Mutations in a nanobody against a Helicobacter pullorum nuclease-like protein

The target is a nuclease-like protein from Helicobacter pullorum, or possibly one domain of it.

Target sequence: MQRRIAVLHKEAIKRLEISSIIAIFAFIGYFFGDRITFLDKKMTAEVIKVYDGDTMTLQNGEDKLRVRFFGIDAPELKQEYGKESREHLLKMCPLGSKAELSIKETDKYNRLVAIINCNGYNLNKEQVAKGYAWAYTDYSFAYYTNQFNAKMKKLGLWEQDNPIEPKEWRRLQKK

Starting nanobody, numbered sequentially: EVQLVESGGGVVQPGGSLRLSCVASRISSDYYARAWYRQTPGNQRDWLATIMDGDYESYADSVKGRFTVSRDNAKNTVYLQMNSLRPEDTALYYCRDFDDDYWGQGTLVTVSS

Co-folded model of the target and the binder:
């Protein structure tokens, strides 16, 4: 009886240790996923289209790669600051530039969800830091501090008194 | 099915100017962006400038202030105005259409003293 209780106690401690390790990785992934890229699949590709401030098509040989920026949500092209958000990307990473992708996942629309580095810029970070996109905290807290700083400095879209989030703007267009 | 034809290349002295033309065979409603590249022997093509529908223009640092891209939609033509030419600008110059992924045949520019 005492030996069975001790075994069950050891198994409970082991499960707590595993759960703590999982929680630590989930915490790190949620808060710092933009900086921890050594496990990501990496590739280099050429930028051939920029649809808006968080969506591109890249080309690797004959393969065209649909890319969605990790952790950010840019204004839609027809939304206030949508054109400016797109142009901010084009300034940092003109069409024809070679970019490095750090691929986090493939989404249900077959887009690569990635961090994009181009011409010495982390494009995801720069879009939020300069006020051309929201930090998309439904997925990651990675860019929340960059957004807070951009708001305080009234950069880009934060020059507006009440900028409409792209999620809300899309909802309003359905009317 | 868009074909691109570059022209205007030639021999010019350092400090000189040339204007390159890129004529598309037909107007494409799919047109998104057109760019200029150049290539020297043994090297990959280098991007120089892009013009998109509307007024957006962008330039590589190596040519900013010397080269200007422009468009004449009535002639379905994109231009590259090259000023203050240097010997290192000697290359084969290409036009690219991004929507159809077409390249022209190239036009040779030689800058020689």
């Amino acid at each position: 009886m005492q030996r069975r209780i001790a075994v069950l106690h050891k198994e409970a401690i082991k499960r707590l240790e595993i759960s703590s390790i999982i929680a630590i990785f989930a915490f790190i992934g949620y808060f710092f996923g933009d900086r921890i890229t050594f496990l990501d699949k990496k590739m280099t590709a050429e930028v051939i289209k920029v649809y808006d401030g968080d969506t591109m098509t890249l080309q690797n040989g004959e393969d065209k790669l649909r890319v969605r920026f990790f952790g950010i949500d840019a204004p839609e092209l027809k939304q206030e600051y949508g054109k400016e958000s797109r142009e901010h990307l084009l300034k940092m990473c003109p069409l024809g530039s070679k970019a490095e992708l750090s691929i986090k996942e493939t989404d249900k629309y077959n887009r690569l969800v990635a961090i994009i580095n181009c011409n010495g810029y982390n494009l995801n970070k720069e879009q939020v830091a300069k006020g051309y996109a929201w930090a998309y905290t439904d997925y990651s807290f990675a860019y929340y501090t960059n957004q807070f700083n951009a708001k305080m400095k009234k950069l880009g879209l934060w020059e507006q008194d009440n900028p409409i989030e792209p999620k809300e703007w899309r909802r309003l267009q359905k009317k | 099915e868009v074909q691109l034809v570059e022209s205007g290349g030639g021999v010019v002295q350092p400090g000189g100017s040339l204007r390159l033309s890129c004529v598309a065979s037909r107007i494409s409603s799919d047109y998104y962006a057109r760019a200029w590249y150049r290539q020297t022997p043994g090297n990959q093509r280098d991007w120089l400038a892009t013009i998109m529908d509307g007024d957006y223009e962008s330039y590589a640092d190596s040519v900013k202030g010397r080269f200007t891209v422009s468009r004449d939609n009535a002639k379905n033509t994109v231009y590259l105005q090259m000023n203050s030419l240097r010997p290192e600008d000697t290359a084969l110059y290409y036009c690219r259409d991004f929507d159809d992924d077409y390249w022209g045949q190239g036009t040779l520019v030689t800058v020689s003293s």

All structures and outcomes here are model predictions, and none comes from an experiment.

Step 1 introduces A33N in CDR1, and the variant ranks lower than the starting design. The binder's Ala33 only grazes the target's Leu95, and with asparagine the model cannot place the nanobody reliably. So light a contact does little to explain the drop, and the starting design remains the current lead.

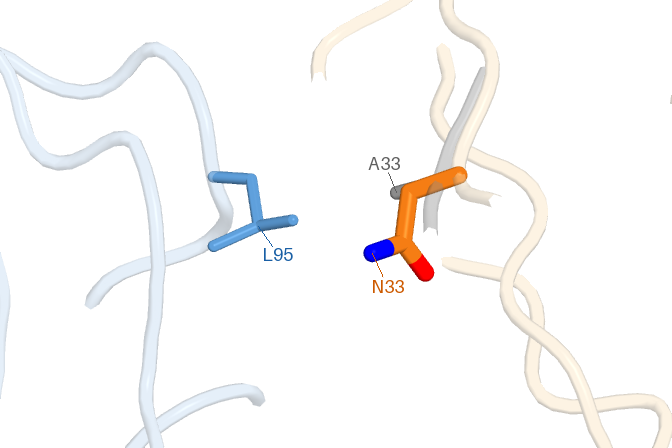
A33N near target Leu95, with the variant laid onto the earlier pose; in close-ups the old side chain is gray, the new one orange and target residues blue. The close-ups each come from a single predicted structure, whose polar contacts are dashed; the text follows the consensus of the predictions, so the two can differ.

Step 2 combines M52E and Y56W in CDR2 and comes out behind in the prediction. In the current lead, Met52 rests against the target's Leu90 and Leu95, while Tyr56 lies on Leu90 and hydrogen bonds to the backbone of Leu90 and Lys91. The variant has no dependable pose. A charge beside two leucines or the bulk of tryptophan could be responsible, and neither mutation is kept.

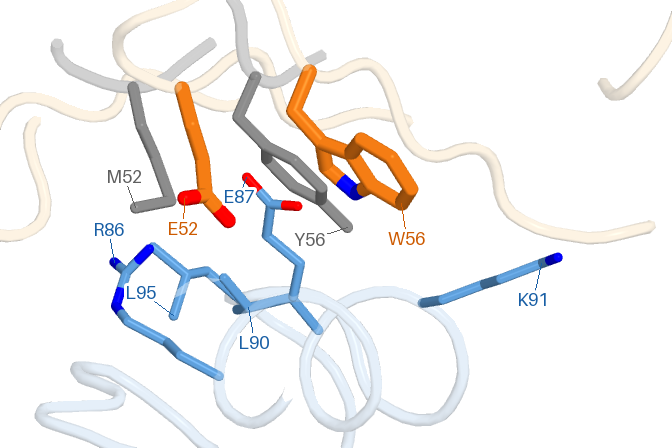
M52E and Y56W with target Arg86, Glu87, Leu90, Lys91 and Leu95.

Step 3, S58G in CDR2, is predicted to be strongly beneficial and becomes the current lead. Ser58 sits against the target's Pro94, which glycine hardly reaches, but two of the binder's framework residues gain packing: Tyr37 on target Glu46 and Trp47 on target Ser97. Removing the side chain probably lets this face of the nanobody settle more closely against the target.

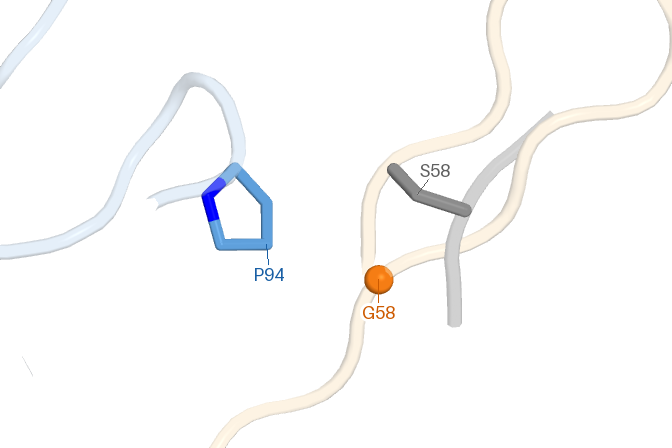
S58G beside target Pro94.

Step 4 makes R96L in CDR3, and the variant ranks far lower. The binder's Arg96 forms a salt bridge with the target's Glu46 and a hydrogen bond with its Gln59. Leucine can supply neither, which may be why no convincing arrangement of the complex emerges. Arginine stays.

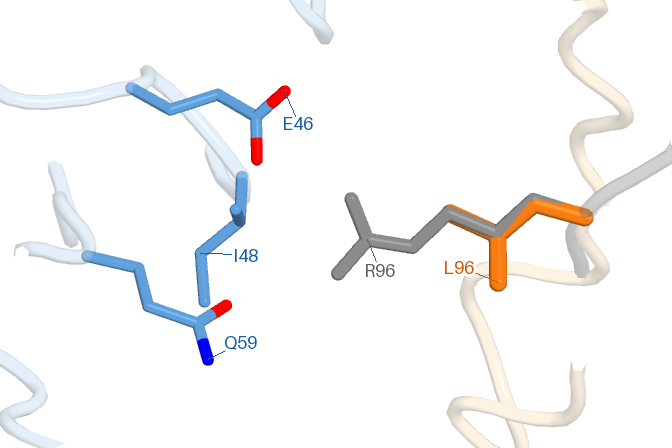
R96L near target Glu46, Ile48 and Gln59, with the variant laid onto the earlier pose.

Step 5, Y32V in CDR1, is predicted to be neutral. Tyr32 hydrogen bonds to the target's Arg86 and leans on Arg86 and Leu95, whereas valine makes no consistent contact. These interactions appear dispensable, and the current lead is unchanged.

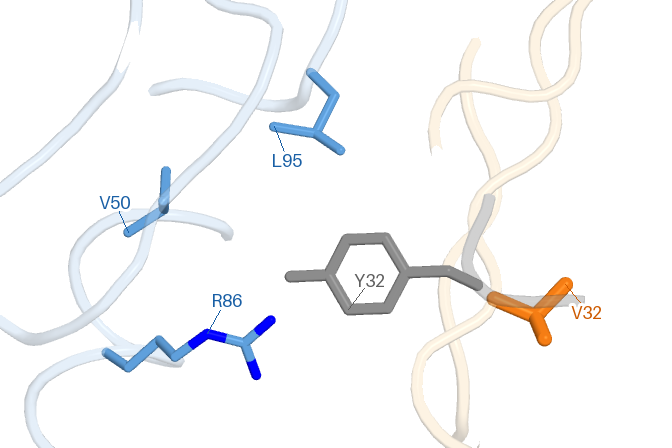
Y32V with target Val50, Arg86 and Leu95.

With M52Q in CDR2, step 6 comes out ahead in the prediction and gives a new current lead. Met52 lies against the target's Leu90 and Leu95. Glutamine keeps the Leu90 contact and trades packing on Leu95 for a hydrogen bond to its backbone. An uncharged amide of similar length seems to suit a site where exposed loop backbone adjoins hydrophobic side chains.

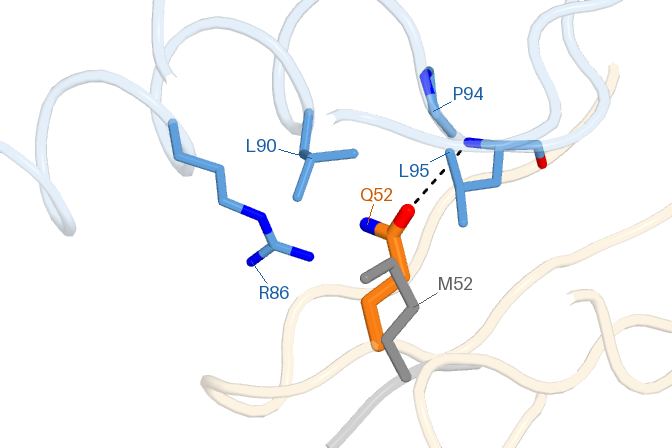
M52Q with target Arg86, Leu90, Pro94 and Leu95.

Step 7 pairs R96Q with F98Y in CDR3, and the variant is much less likely to bind, by the model. In the current lead, Arg96 engages the target's Glu46 and Gln59, and Phe98 nestles against its Ile48, Leu95 and Gly96. The variant docks differently, with Gln96 just brushing target Lys64 and Tyr98 resting on target Lys49 and hydrogen bonding to Thr57. This step alone cannot separate the two mutations, and both are dropped.

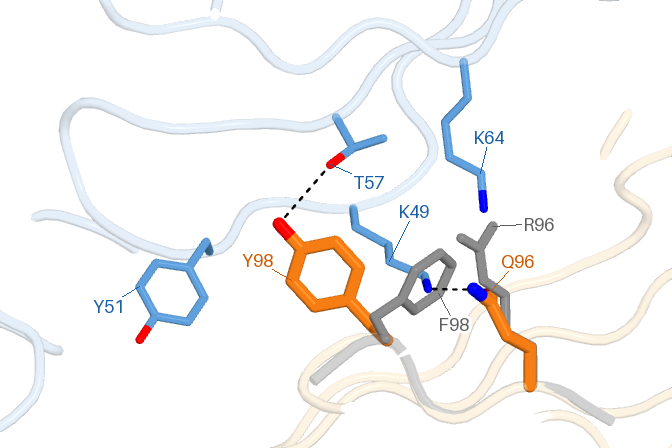
R96Q and F98Y with target Lys49, Tyr51, Thr57 and Lys64, the old binder laid onto the new pose.

Step 8, R96K, ranks lower than the current lead. Lysine preserves the salt bridge to the target's Glu46 but loses the hydrogen bond to Gln59. Positive charge alone thus seems insufficient, and arginine, whose broad guanidinium group can serve both partners, is retained.

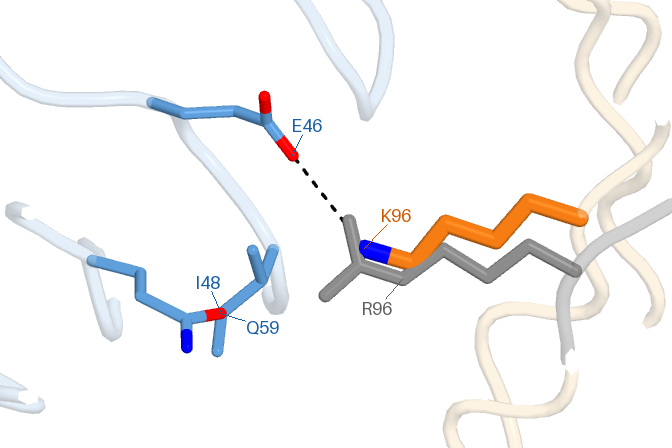
R96K with target Glu46, Ile48 and Gln59.

Step 9 makes Y32E, and the ranking stays about level. In the current lead, Tyr32 no longer has a consistent contact with the target, and glutamate gains none. The position appears tolerant, and tyrosine stays.

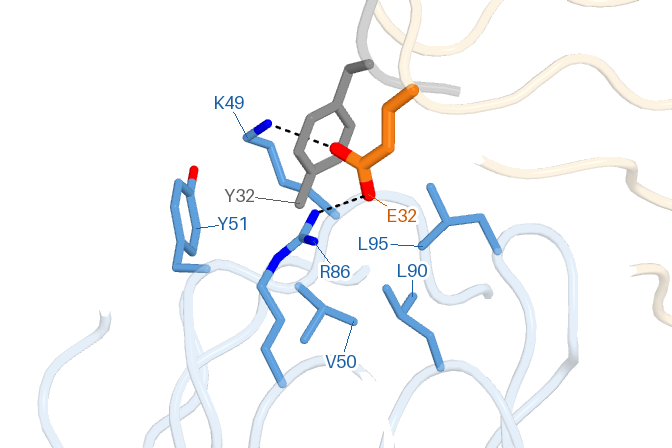
Y32E with target residues including Val50, Arg86, Leu90 and Leu95.

Step 10 combines T50V and G58M in CDR2, which together are predicted to be strongly deleterious. Thr50 hydrogen bonds to the backbone of the target's Leu95, while valine, lacking the hydroxyl, only skims Pro94 and Leu95. Met58 presses on target Pro94 and Asn119, and the binder's Tyr31 gains packing on Leu90, but its Trp47 loses packing on Ser97 and its Gln52 on Leu90. The missing hydrogen bond, renewed bulk at position 58 or both may be the cause, and the pair is discarded.

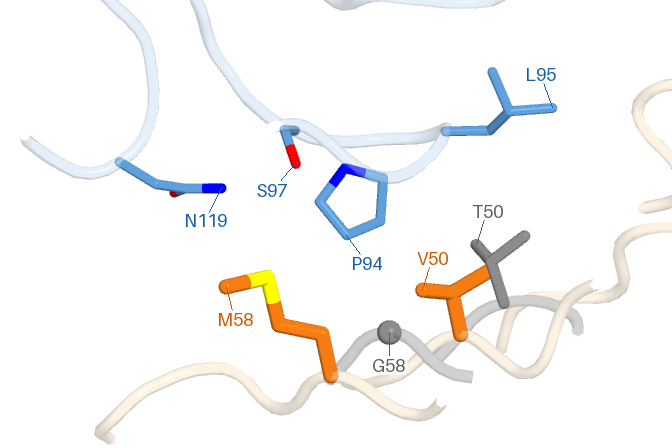
T50V and G58M with target Pro94, Leu95, Ser97 and Asn119.

Step 11, T50Y with F98Y, comes out far behind in the prediction and is not kept. The model finds no reliable pose to replace the one in which Thr50 bonds to the target's Leu95 backbone and Phe98 covers its Ile48, Leu95 and Gly96. A large ring may not fit where threonine lies against the loop, although that mutation is not tested alone.

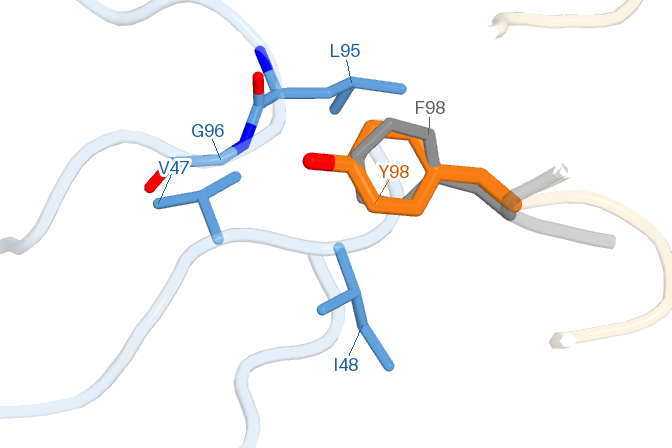
F98Y near target Val47, Ile48, Leu95 and Gly96, with the variant laid onto the earlier pose.

In step 12, F98Q makes the nanobody much less likely to bind, by the model. The packing of Phe98 on the target's Ile48, Leu95 and Gly96 disappears, and the binder shifts to another pose, where Gln98 makes a backbone hydrogen bond with target Lys64. A flexible polar side chain is probably a poor substitute for a ring on this hydrophobic patch, so phenylalanine stays.

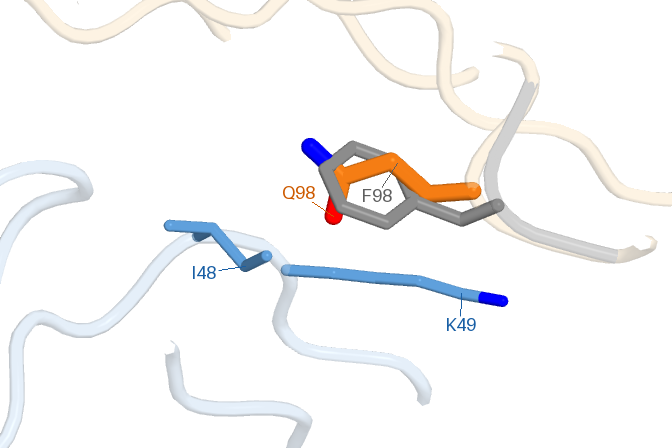
F98Q with target Ile48 and Lys49, the old binder laid onto the new pose.

Step 13 introduces D53E and Y56M in CDR2, ranks higher and becomes the current lead. Asp53 has no lasting contact, but the longer glutamate reaches the target's Arg86 to form a salt bridge, despite approaching the like charge of Glu87. At binder position 56, tyrosine's packing on target Lys91 gives way to methionine's on Glu87 and Leu90. Both mutations engage the same helix, and the gain cannot be assigned to either one.

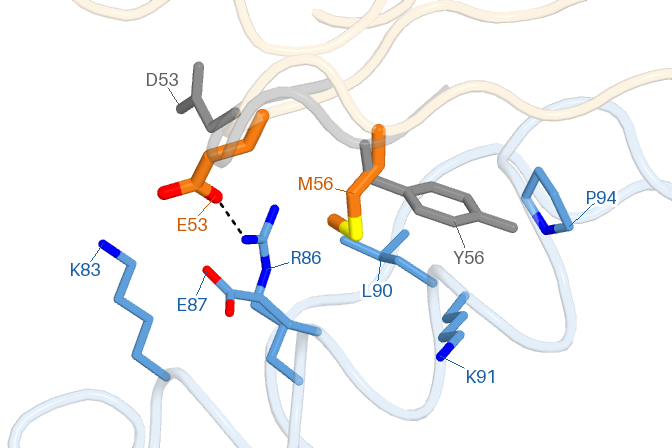
D53E and Y56M with target residues including Arg86, Glu87, Leu90 and Lys91.

Step 14 tests F98Y alone, which is predicted to be neutral. Tyrosine keeps phenylalanine's packing on the target's Ile48 and Leu95 and adds a hydrogen bond to the Gly96 backbone, while the binder's Arg96 loses its salt bridge to Glu46. The gain and loss may offset each other, and the current lead stands. This tolerance suggests that the partner mutations drove the drops in steps 7 and 11, though those arose in an earlier design.

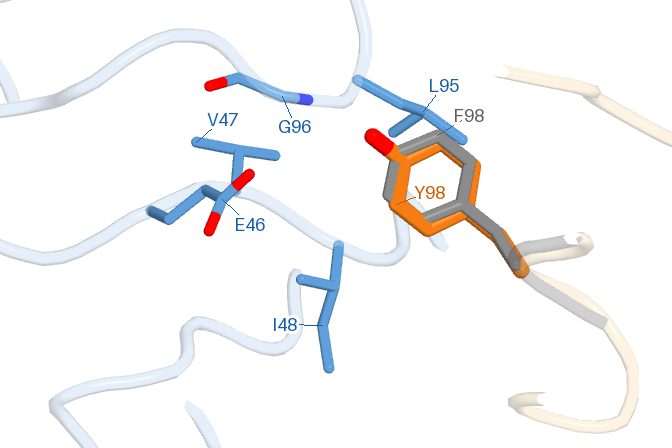
F98Y with target Glu46, Val47, Ile48, Leu95 and Gly96.

Step 15 combines A33N with F98Y and ranks about the same as the current lead, which is retained. Asn33 rests on the target's Leu95, which alanine only grazes. Tyr98 again bonds to the target's Gly96 backbone, and the binder's Arg96 again loses its salt bridge. Asparagine has no evident cost here, unlike in step 1, so its effect seems to depend on the surrounding sequence.

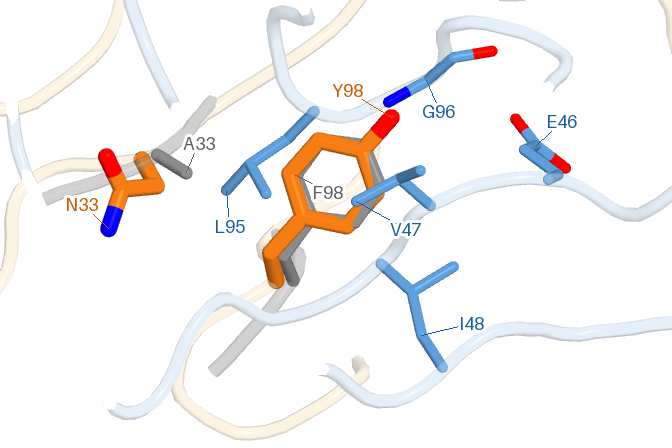
A33N and F98Y with target Glu46, Val47, Ile48, Leu95 and Gly96.

In step 16, T50K and G58D together rank far lower and are set aside. Thr50 both rests on the target's Leu95 and bonds to its backbone, and Gly58 lies just at the edge of Pro94. With the two larger, charged residues, the model settles on no clear pose, plausibly because this nonpolar loop offers them neither room nor compensating charges.

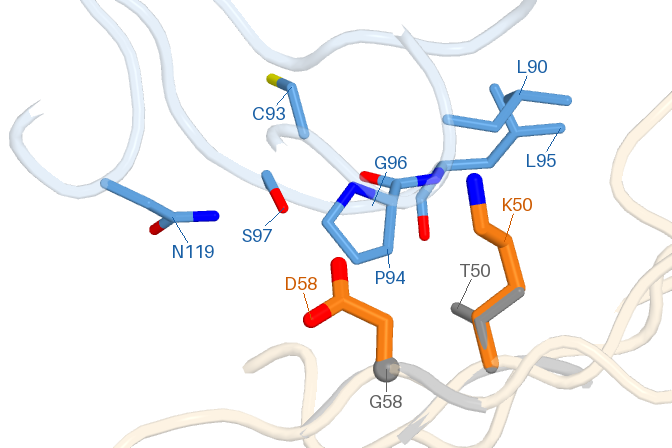
T50K and G58D near target residues including Pro94, Leu95 and Ser97, with the variant laid onto the earlier pose.

Step 17 makes R96L in the current lead, and the mutation is predicted to be deleterious. Leucine forms no persistent contact in place of arginine's bonds to the target's Glu46 and Gln59. The drop is smaller than in step 4, perhaps because CDR2 now contributes more, and arginine stays.

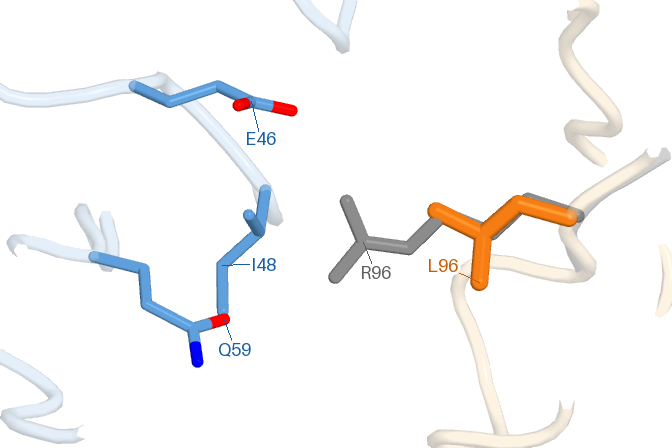
R96L with target Glu46, Ile48 and Gln59.

Step 18, G58S with F98L, comes out far behind in the prediction and is not adopted. It restores a side chain beside the target's Pro94 and removes the ring that covers its Ile48 and Leu95, leaving no trustworthy pose. Step 3 suggests that serine contributes to the loss, so the effect of leucine itself is uncertain.

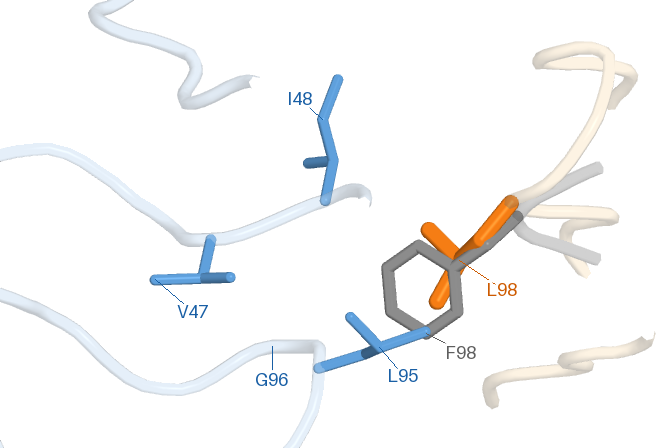
F98L with target Val47, Ile48, Leu95 and Gly96.

The best design overall is that of step 13, carrying M52Q, D53E, Y56M and S58G. It ranks far higher than the starting design, and its interface is predicted with confidence.

Final nanobody: EVQLVESGGGVVQPGGSLRLSCVASRISSDYYARAWYRQTPGNQRDWLATIQEGDMEGYADSVKGRFTVSRDNAKNTVYLQMNSLRPEDTALYYCRDFDDDYWGQGTLVTVSS

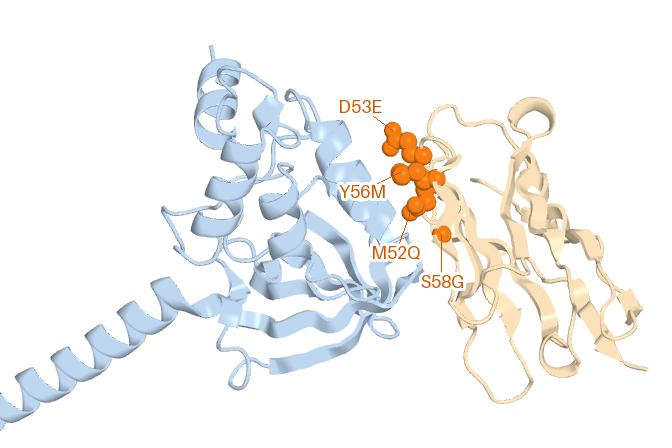
The final complex, with the target pale blue, the binder pale orange and side chains that differ from the start as orange spheres.

The predictions favor a binder that fits closely around the target's Pro94–Ser97 stretch. Glycine at binder position 58 appears to make room, while the uncharged polar side chains of Thr50 and Gln52 hydrogen bond to the target's Leu95 backbone and Trp47 lies across its Gly96 and Ser97. On the neighboring helix, the favored pair is Glu53, reaching target Arg86, and Met56, resting on Glu87 and Leu90. On the strands, the model prefers arginine at binder position 96, to engage both Glu46 and Gln59, and an aromatic ring at 98, phenylalanine or tyrosine, to cover Ile48 and Leu95. The binder's Tyr37 and Asp101 add contacts with target Glu46 and Lys64, though neither is varied, and binder position 32 tolerates quite different residues.

The predictions argue against replacing the binder's Arg96, even with lysine, against glutamine at 98 and against restoring a side chain at 58. Replacements of Thr50 also fare poorly, although each is tested only alongside another mutation.